Interviewer: The target is a Bradyrhizobium protein containing a phosphotyrosine protein phosphatase I domain: MLTTRILRKVVRTWPQLAAAVLAILMTSVPATANEGKTIVFVCLHGVVNSQMAAAYFNRAAQERGLPYTAVSRGIDLFRSVPVRIQDGLALDGLAPANTPQQLTVDDAAAASLVVAFDQVPAERRGPAGVAYWSGIPLGIDDYEATRDQIVRRIDALIPTLADETAGQQARAPTR

The starting design is a 70-residue minibinder: MSEQERLRRALRRLYKELKKRYERYMERLRRLAAQAGGPAAAAIQALAREIEDLFIPVMYMFRRLEERLQ

Computed backbone of the complex, before any changes:
Amino acid sequence: MLTTRILRKVVRTWPQLAAAVLAILMTSVPATANEGKTIVFVCLHGVVNSQMAAAYFNRAAQERGLPYTAVSRGIDLFRSVPVRIQDGLALDGLAPANTPQQLTVDDAAAASLVVAFDQVPAERRGPAGVAYWSGIPLGIDDYEATRDQIVRRIDALIPTLADETAGQQARAPTR
Amino acid sequence: MSEQERLRRALRRLYKELKKRYERYMERLRRLAAQAGGPAAAAIQALAREIEDLFIPVMYMFRRLEERLQ
Repeated sequence: MLTTRILRKVVRTWPQLAAAVLAILMTSVPATANEGKTIVFVCLHGVVNSQMAAAYFNRAAQERGLPYTAVSRGIDLFRSVPVRIQDGLALDGLAPANTPQQLTVDDAAAASLVVAFDQVPAERRGPAGVAYWSGIPLGIDDYEATRDQIVRRIDALIPTLADETAGQQARAPTR
Repeated sequence: MSEQERLRRALRRLYKELKKRYERYMERLRRLAAQAGGPAAAAIQALAREIEDLFIPVMYMFRRLEERLQ
């Protein structure tokens, strides 16, 4: 009597267990299947130049239909974006790209490109390496000059990303 | 230990102390602005901006100087 009741519970739950395992396997499909790519902008505190770069990049990429999203990261993180940076972005109709976050090894490993304004510790570098943008002022000292230099670098970067995207689409069938 | 390395370590200690004080001041100002609301919050945020404008470039300069000494 009791043994039969236990066996019926196991048999009745088997399809549900199989469906749960299948659902877990189906949800394990890599996010990279959607072809989106991440650019990581890095500065010392994660709240000034990297936030500006990510915000201006994301607007430029969206306007051009590029499948790239930029995020901001800090090497030695501050907790909040300075008022001067928020105000400067808002005058251009923008906001900080993301809540201040520390650069992790996982960020560097997943990134298609890492662009840094400050030295990245070796243990937090990924397979994409680090592209350094030197000679750019600190946005809190001179917002407009920093913005203009960042936008100039973004404008130079965008064509290379557009060419890479076009080359990938030529090799892959359209869906 | 070389004089250059001693200087580098002193700059690192100063940076860490300034960062700790900066984060504490900004947290206190953030809480005060949230409690005050309205025009008083705007005045507290203006003070926070002045503190950001002072501390961030100084801390950045100390970190850059330390890196040159490595």

Where do they meet?

Designer: Binder helix 1, including positions 15 to 30, lies along the target loop carrying D76, F78 and R79. Helix 2, including positions 45 to 67, covers the target's hydrophobic L44, F78, P82, L138 and I140, with charged R84 and D118 alongside. All structures and binding effects here are computational predictions, not measurements.

Interviewer: Binder Y15 hydrogen-bonds to target H45 and D76, K19 forms a salt bridge with D76 and touches F78, and I56 rests against F78, P82 and I140. What follows from Y to F at position 15, K to L at 19 and I to V at 56?

Designer: Greatly reduced predicted binding, with no reliable pose. Losing both polar links to target D76 may explain it, though valine also offers less packing surface. The starting design remains the current lead.

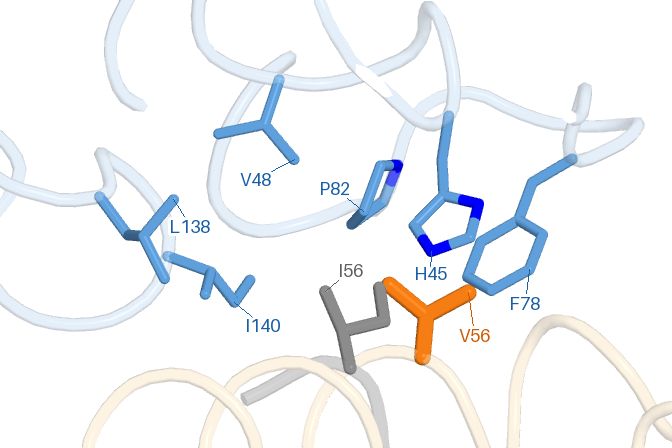
I to V at position 56 near target F78, P82 and I140, with the old side chain gray, the new one orange and target residues blue. In every panel, a dashed line is a polar contact in that particular model; some don't hold up in repeat predictions, and the text doesn't count them.

Interviewer: Binder K19 pairs with target D76, E23 touches R79, and E67 grazes Q119. With K to M at position 19, E to Q at 23 and E to R at 67, does it bind less well?

Designer: Yes, far less well in the prediction, and its placement is uncertain. Methionine resembles lysine in length but lacks its charge, so the salt bridge may matter.

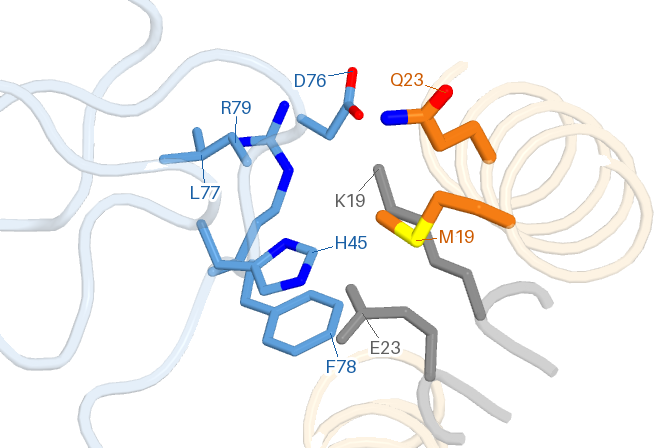
K to M at position 19 and E to Q at 23, near target D76, F78 and R79.

Interviewer: Binder I56 and P57 both touch target I140, while Y60 contacts L44 and L138 and hydrogen-bonds to D118. After I to V at position 56, P to M at 57 and Y to R at 60, does it attach better?

Designer: No, it is predicted to attach much less well, with no convincing arrangement. Charged arginine probably suits those target leucines poorly, but the other substitutions could contribute.

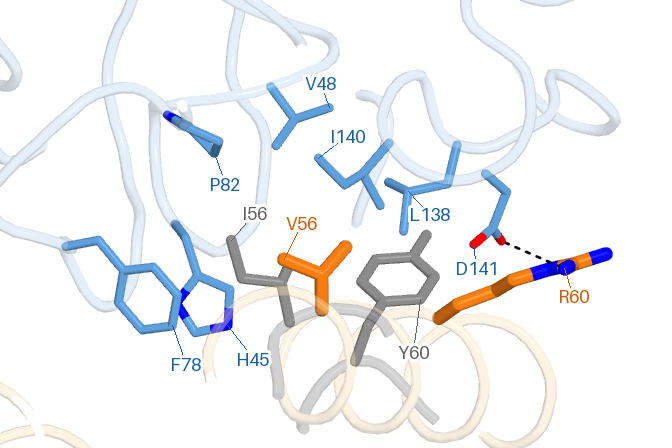
Y to R at position 60 and I to V at 56, near target H45, L138 and I140.

Interviewer: Binder E23 touches target R79, Q45 has no steady partner, and E52 contacts P82 and the V83 backbone. What do E to Q at position 23, Q to Y at 45 and E to S at 52 do to the complex?

Designer: They are predicted to strengthen it, making this mutant the current lead. Q23 lies against target F78 and R79 and hydrogen-bonds to the R79 backbone, while binder Y45 and S52 only brush the surface. Glutamine can donate a hydrogen bond where glutamate cannot, a plausible advantage, though not an isolated one.

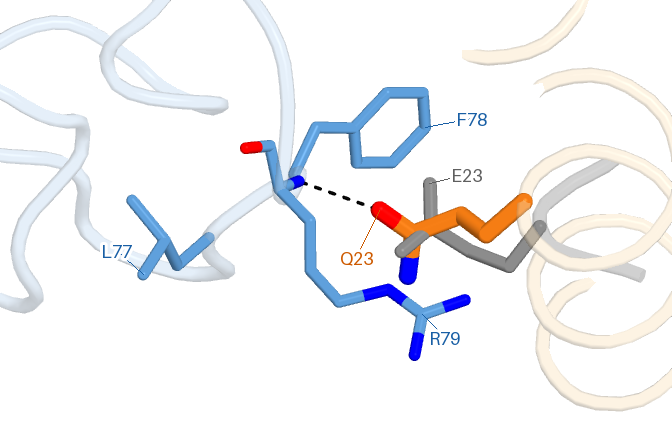
E to Q at position 23, near target L77, F78 and R79.

Interviewer: Binder Q23 now holds that backbone, while Y45 and A48 skim target V83. Do Q to E at position 23, Y to E at 45 and A to I at 48 disrupt association?

Designer: Yes, modelled association is severely disrupted. E23 forms a salt bridge with target R79 but loses the backbone bond and F78 contact. Positions 45 and 48 have no steady partners, and binder R49 loses a salt bridge to target D87. The new charge pair apparently cannot compensate.

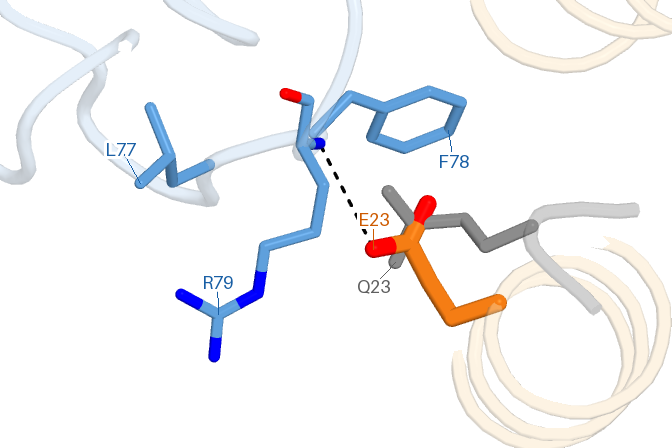
Q to E at position 23, near target L77, F78 and R79.

Interviewer: Binder Y15 bonds to target H45 and D76, Q23 to the R79 backbone, and R63 leans on L44. Summarise the consequence of Y to H at position 15, Q to N at 23 and R to S at 63.

Designer: Sharply reduced predicted binding. S63 still touches target L44, but H15 scarcely reaches D76, and N23 meets R79 without the backbone bond. The shorter residues at 15 and 23 probably lack the reach for those hydrogen bonds.

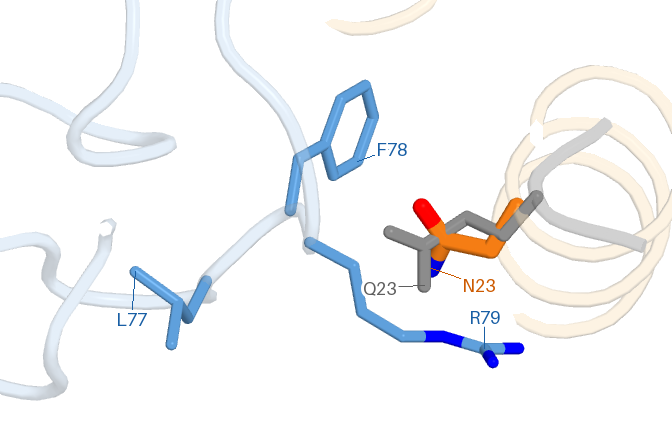
Q to N at position 23, near target L77, F78 and R79.

Interviewer: Binder K19 engages target D76, L77 and F78, Y22 touches F78, and Y60 contacts L44, H45, L138 and D118. With K to F at position 19, Y to W at 22 and Y to L at 60, does it bind less well?

Designer: Yes, computed binding is far poorer, and no dependable pose emerges. Added hydrophobicity seems no replacement for lysine's charge and tyrosine's ring.

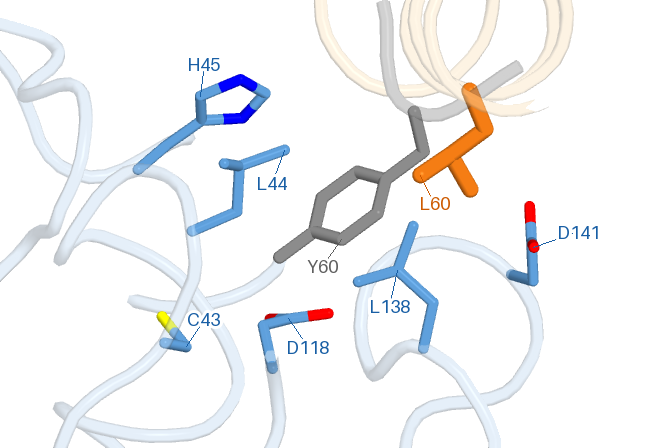
Y to L at position 60, laid onto the earlier design's pose, near target L44, H45 and L138.

Interviewer: Binder R24 grazes target R79, D53 forms a salt bridge with R84, and R64 now lacks a steady partner. After R to F at position 24, D to E at 53 and R to W at 64, does it attach better?

Designer: No, it is expected to attach less well. Neither aromatic finds a lasting contact, and E53 touches target R84 and I140 without the salt bridge. Binder Y15 also loses packing against target D76. Which change matters is unclear.

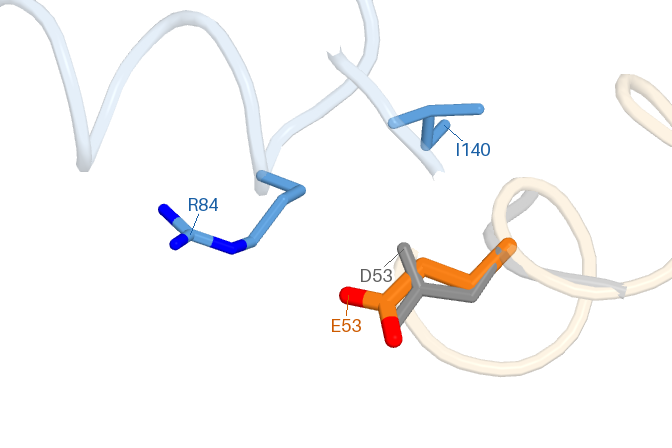
D to E at position 53, near target R84 and I140.

Interviewer: Binder E27 has no steady contact, M59 touches target F78, and R63 touches L44. What do E to D at position 27, M to F at 59 and R to H at 63 do to the complex?

Designer: They strengthen it in the prediction, and this mutant becomes the current lead. D27 gains a salt bridge with target R79, F59 meets F78, and H63 keeps L44. The charge pair and aromatic packing may outweigh two lost hydrogen bonds, from binder Y15 to target H45 and from Y60 to D118.

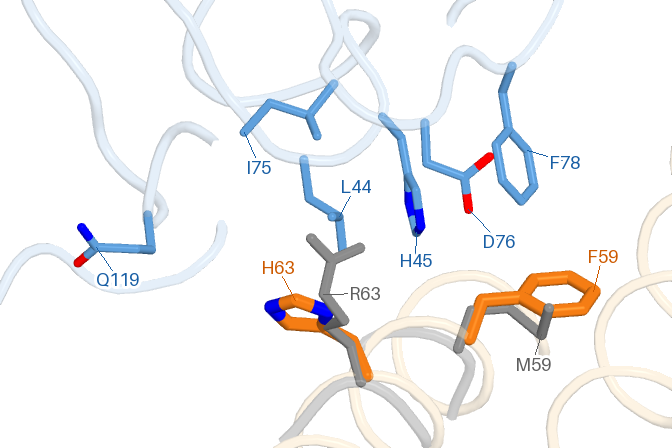
M to F at position 59 and R to H at 63, near target L44 and F78.

Interviewer: Binder I56 sits against target F78 and I140, P57 touches I140, and R64 remains free. Do I to V at position 56, P to I at 57 and R to L at 64 disrupt association?

Designer: Yes, predicted association suffers badly, leaving no trustworthy placement. All three replacements are hydrophobic, so shape may matter around target I140. Replacing proline could also alter the helix's geometry.

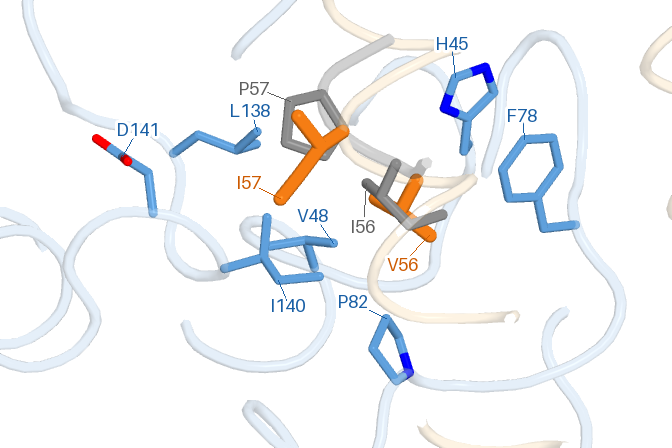
I to V at position 56 and P to I at 57, near target F78 and I140.

Interviewer: Binder Y15 bonds to target D76, Q23 to the R79 backbone, and R30 brushes S80. Summarise the effect of Y to H at position 15, Q to D at 23 and R to S at 30.

Designer: Much weaker computed binding, with the pose unresolved. Shortening positions 15 and 23 again plausibly loosens the hold on the target loop.

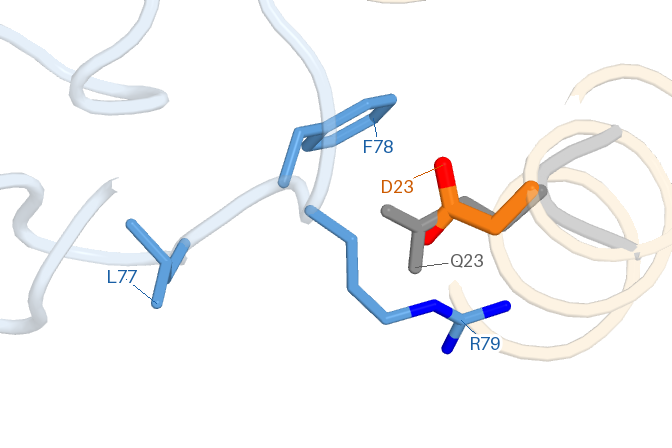
Q to D at position 23, laid onto the earlier design's pose, near target F78 and R79.

Interviewer: Binder D27 pairs with target R79, P57 touches I140, and Y60 covers L44, H45 and L138. With D to A at position 27, P to Y at 57 and Y to L at 60, does it bind less well?

Designer: Yes, predicted binding falls steeply, without a clear pose. A missing charge, crowding at 57 and the lost ring at 60 could each contribute.

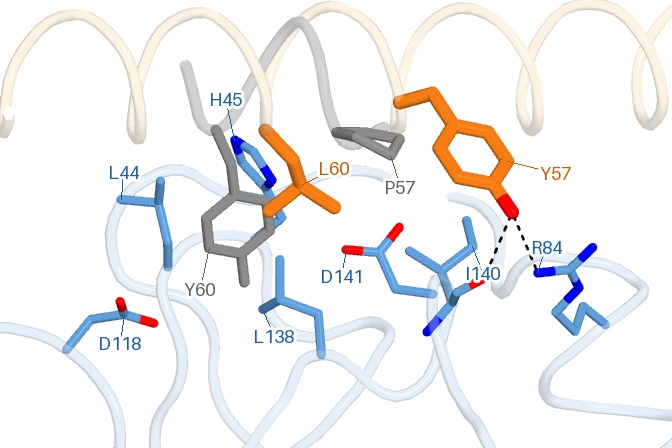
Y to L at position 60 and P to Y at 57, near target L44, L138 and I140.

Interviewer: Binder Y45 skims target V83, S52 touches P82, and D53 pairs with R84. After Y to L at position 45, S to E at 52 and D to E at 53, does it attach better?

Designer: No, modelled attachment is about as before, so the current lead stays. L45 still skims target V83, E52 regains the V83 backbone bond, and E53 trades R84 for I140. Either these positions are tolerant or the effects cancel.

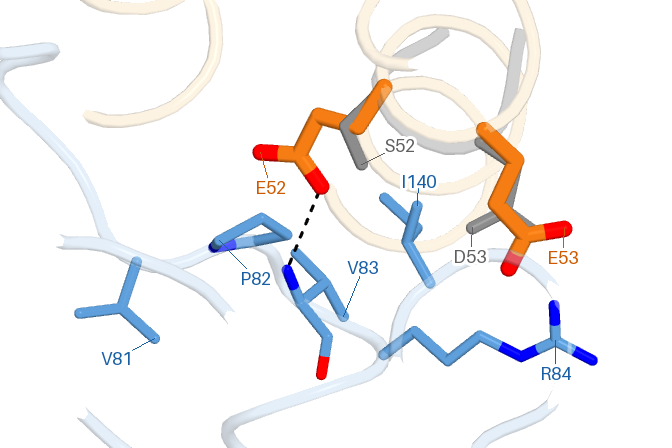
S to E at position 52 and D to E at 53, near target P82, V83, R84 and I140.

Interviewer: Binder D53 pairs with target R84, F59 meets F78, and H63 meets L44. What do D to T at position 53, F to A at 59 and H to F at 63 do to the complex's strength?

Designer: Nothing notable is predicted, and the current lead stands. T53 touches target I140, while A59 and F63 keep their predecessors' partners. Binder F55 now reaches target F78, and Y60 regains its D118 bond, perhaps offsetting the lost ring and salt bridge.

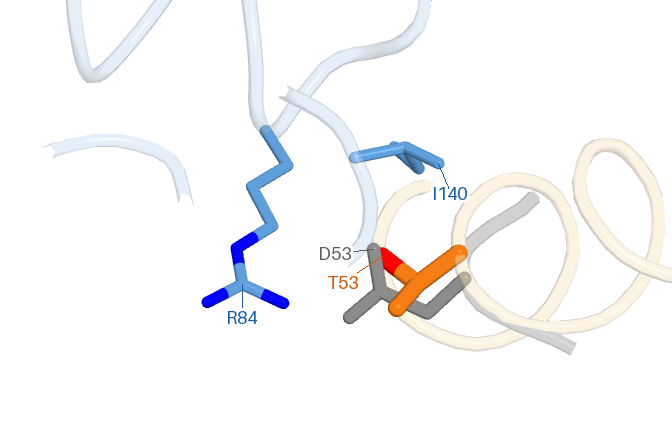
D to T at position 53, near target R84 and I140.

Interviewer: Binder Y15 bonds to target D76, D27 pairs with R79, and I56 spans F78 and I140. Do Y to V at position 15, D to N at 27 and I to V at 56 disrupt association?

Designer: Yes, predicted association weakens. V15 and N27 have no steady partners, V56 keeps only target I140, and binder K19 loses its bond to the target's L77 backbone. Less reach and charge probably loosen that loop at several points.

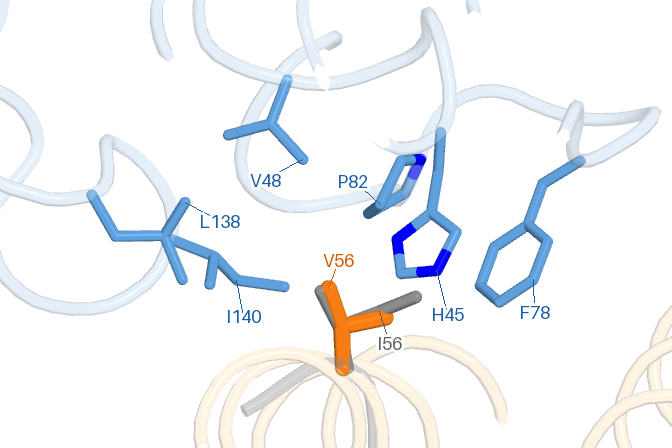
I to V at position 56, near target F78, P82 and I140.

Interviewer: Binder Q23 and D27 both hold target R79, and P57 touches I140. Summarise the consequence of Q to D at position 23, D to W at 27 and P to Y at 57.

Designer: Greatly reduced binding is expected, and no credible pose appears. Aspartate may be too short at 23, tryptophan cannot form a salt bridge, and tyrosine may crowd target I140.

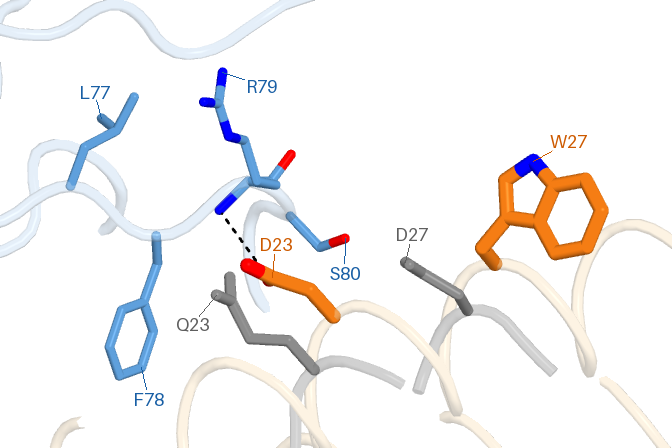
Q to D at position 23 and D to W at 27, near target F78, R79 and S80.

Interviewer: Binder D53 pairs with target R84, F59 touches F78, and Y60 covers L44, H45 and L138. With D to E at position 53, F to K at 59 and Y to T at 60, does it bind less well?

Designer: Yes, far less well by prediction, with no settled placement. Positions 53 and 59 tolerate some change elsewhere, which points toward the loss of Y60, although lysine beside target F78 could also hurt.

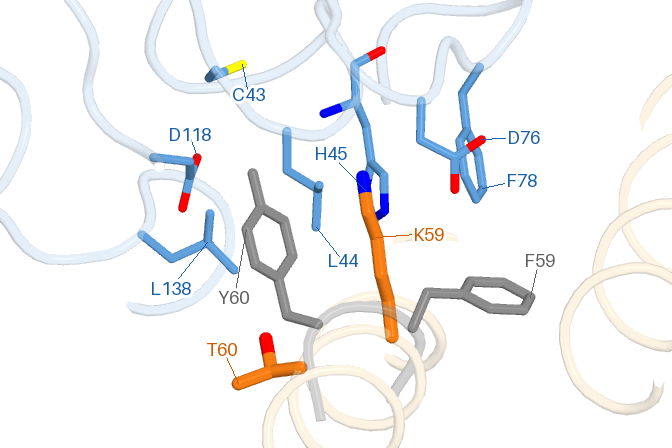
Y to T at position 60 and F to K at 59, laid onto the earlier design's pose, near target L44, F78 and L138.

Interviewer: Which design is best overall?

Designer: The current lead, which carries Q23, Y45 and S52 from one mutant and D27, F59 and H63 from another. Its predicted binding is far better than the starting design's, and its interface is modelled with confidence: MSEQERLRRALRRLYKELKKRYQRYMDRLRRLAAQAGGPAAAAIYALAREISDLFIPVFYMFHRLEERLQ

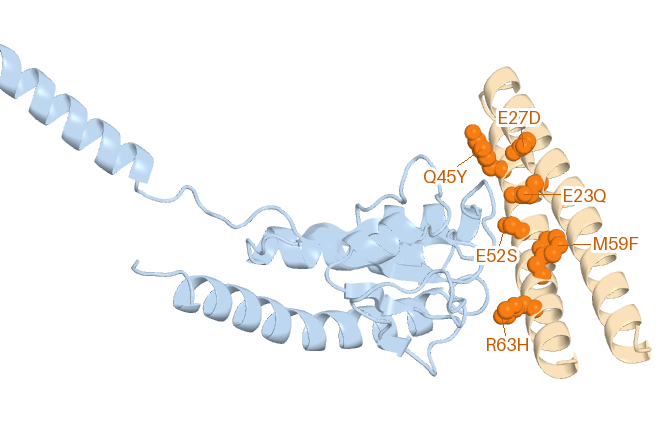
The final complex, with the target pale blue, the binder pale orange and side chains that differ from the start as orange spheres.

Interviewer: What does this target want from a binder?

Designer: The substitutions come in groups, so individual roles are inferred. On helix 1, the predictions favor polar side chains that reach the target loop: Y15 and positive K19 for D76, Q23 for the R79 backbone, and negative D27 for R79's charge, with Y22 against F78.

On helix 2, they favor close hydrophobic packing: I56 across target F78 and I140, compact P57 against I140, and aromatic Y60 over L44, H45 and L138. Binder positions 45, 52, 53, 59 and 63 appear more flexible, and the salt bridge to target R84 seems replaceable.

They disfavor shortening binder positions 15, 23 or 56, putting an acid at 23, removing the charge at 19 or 27, enlarging 57, and giving up the ring at 60.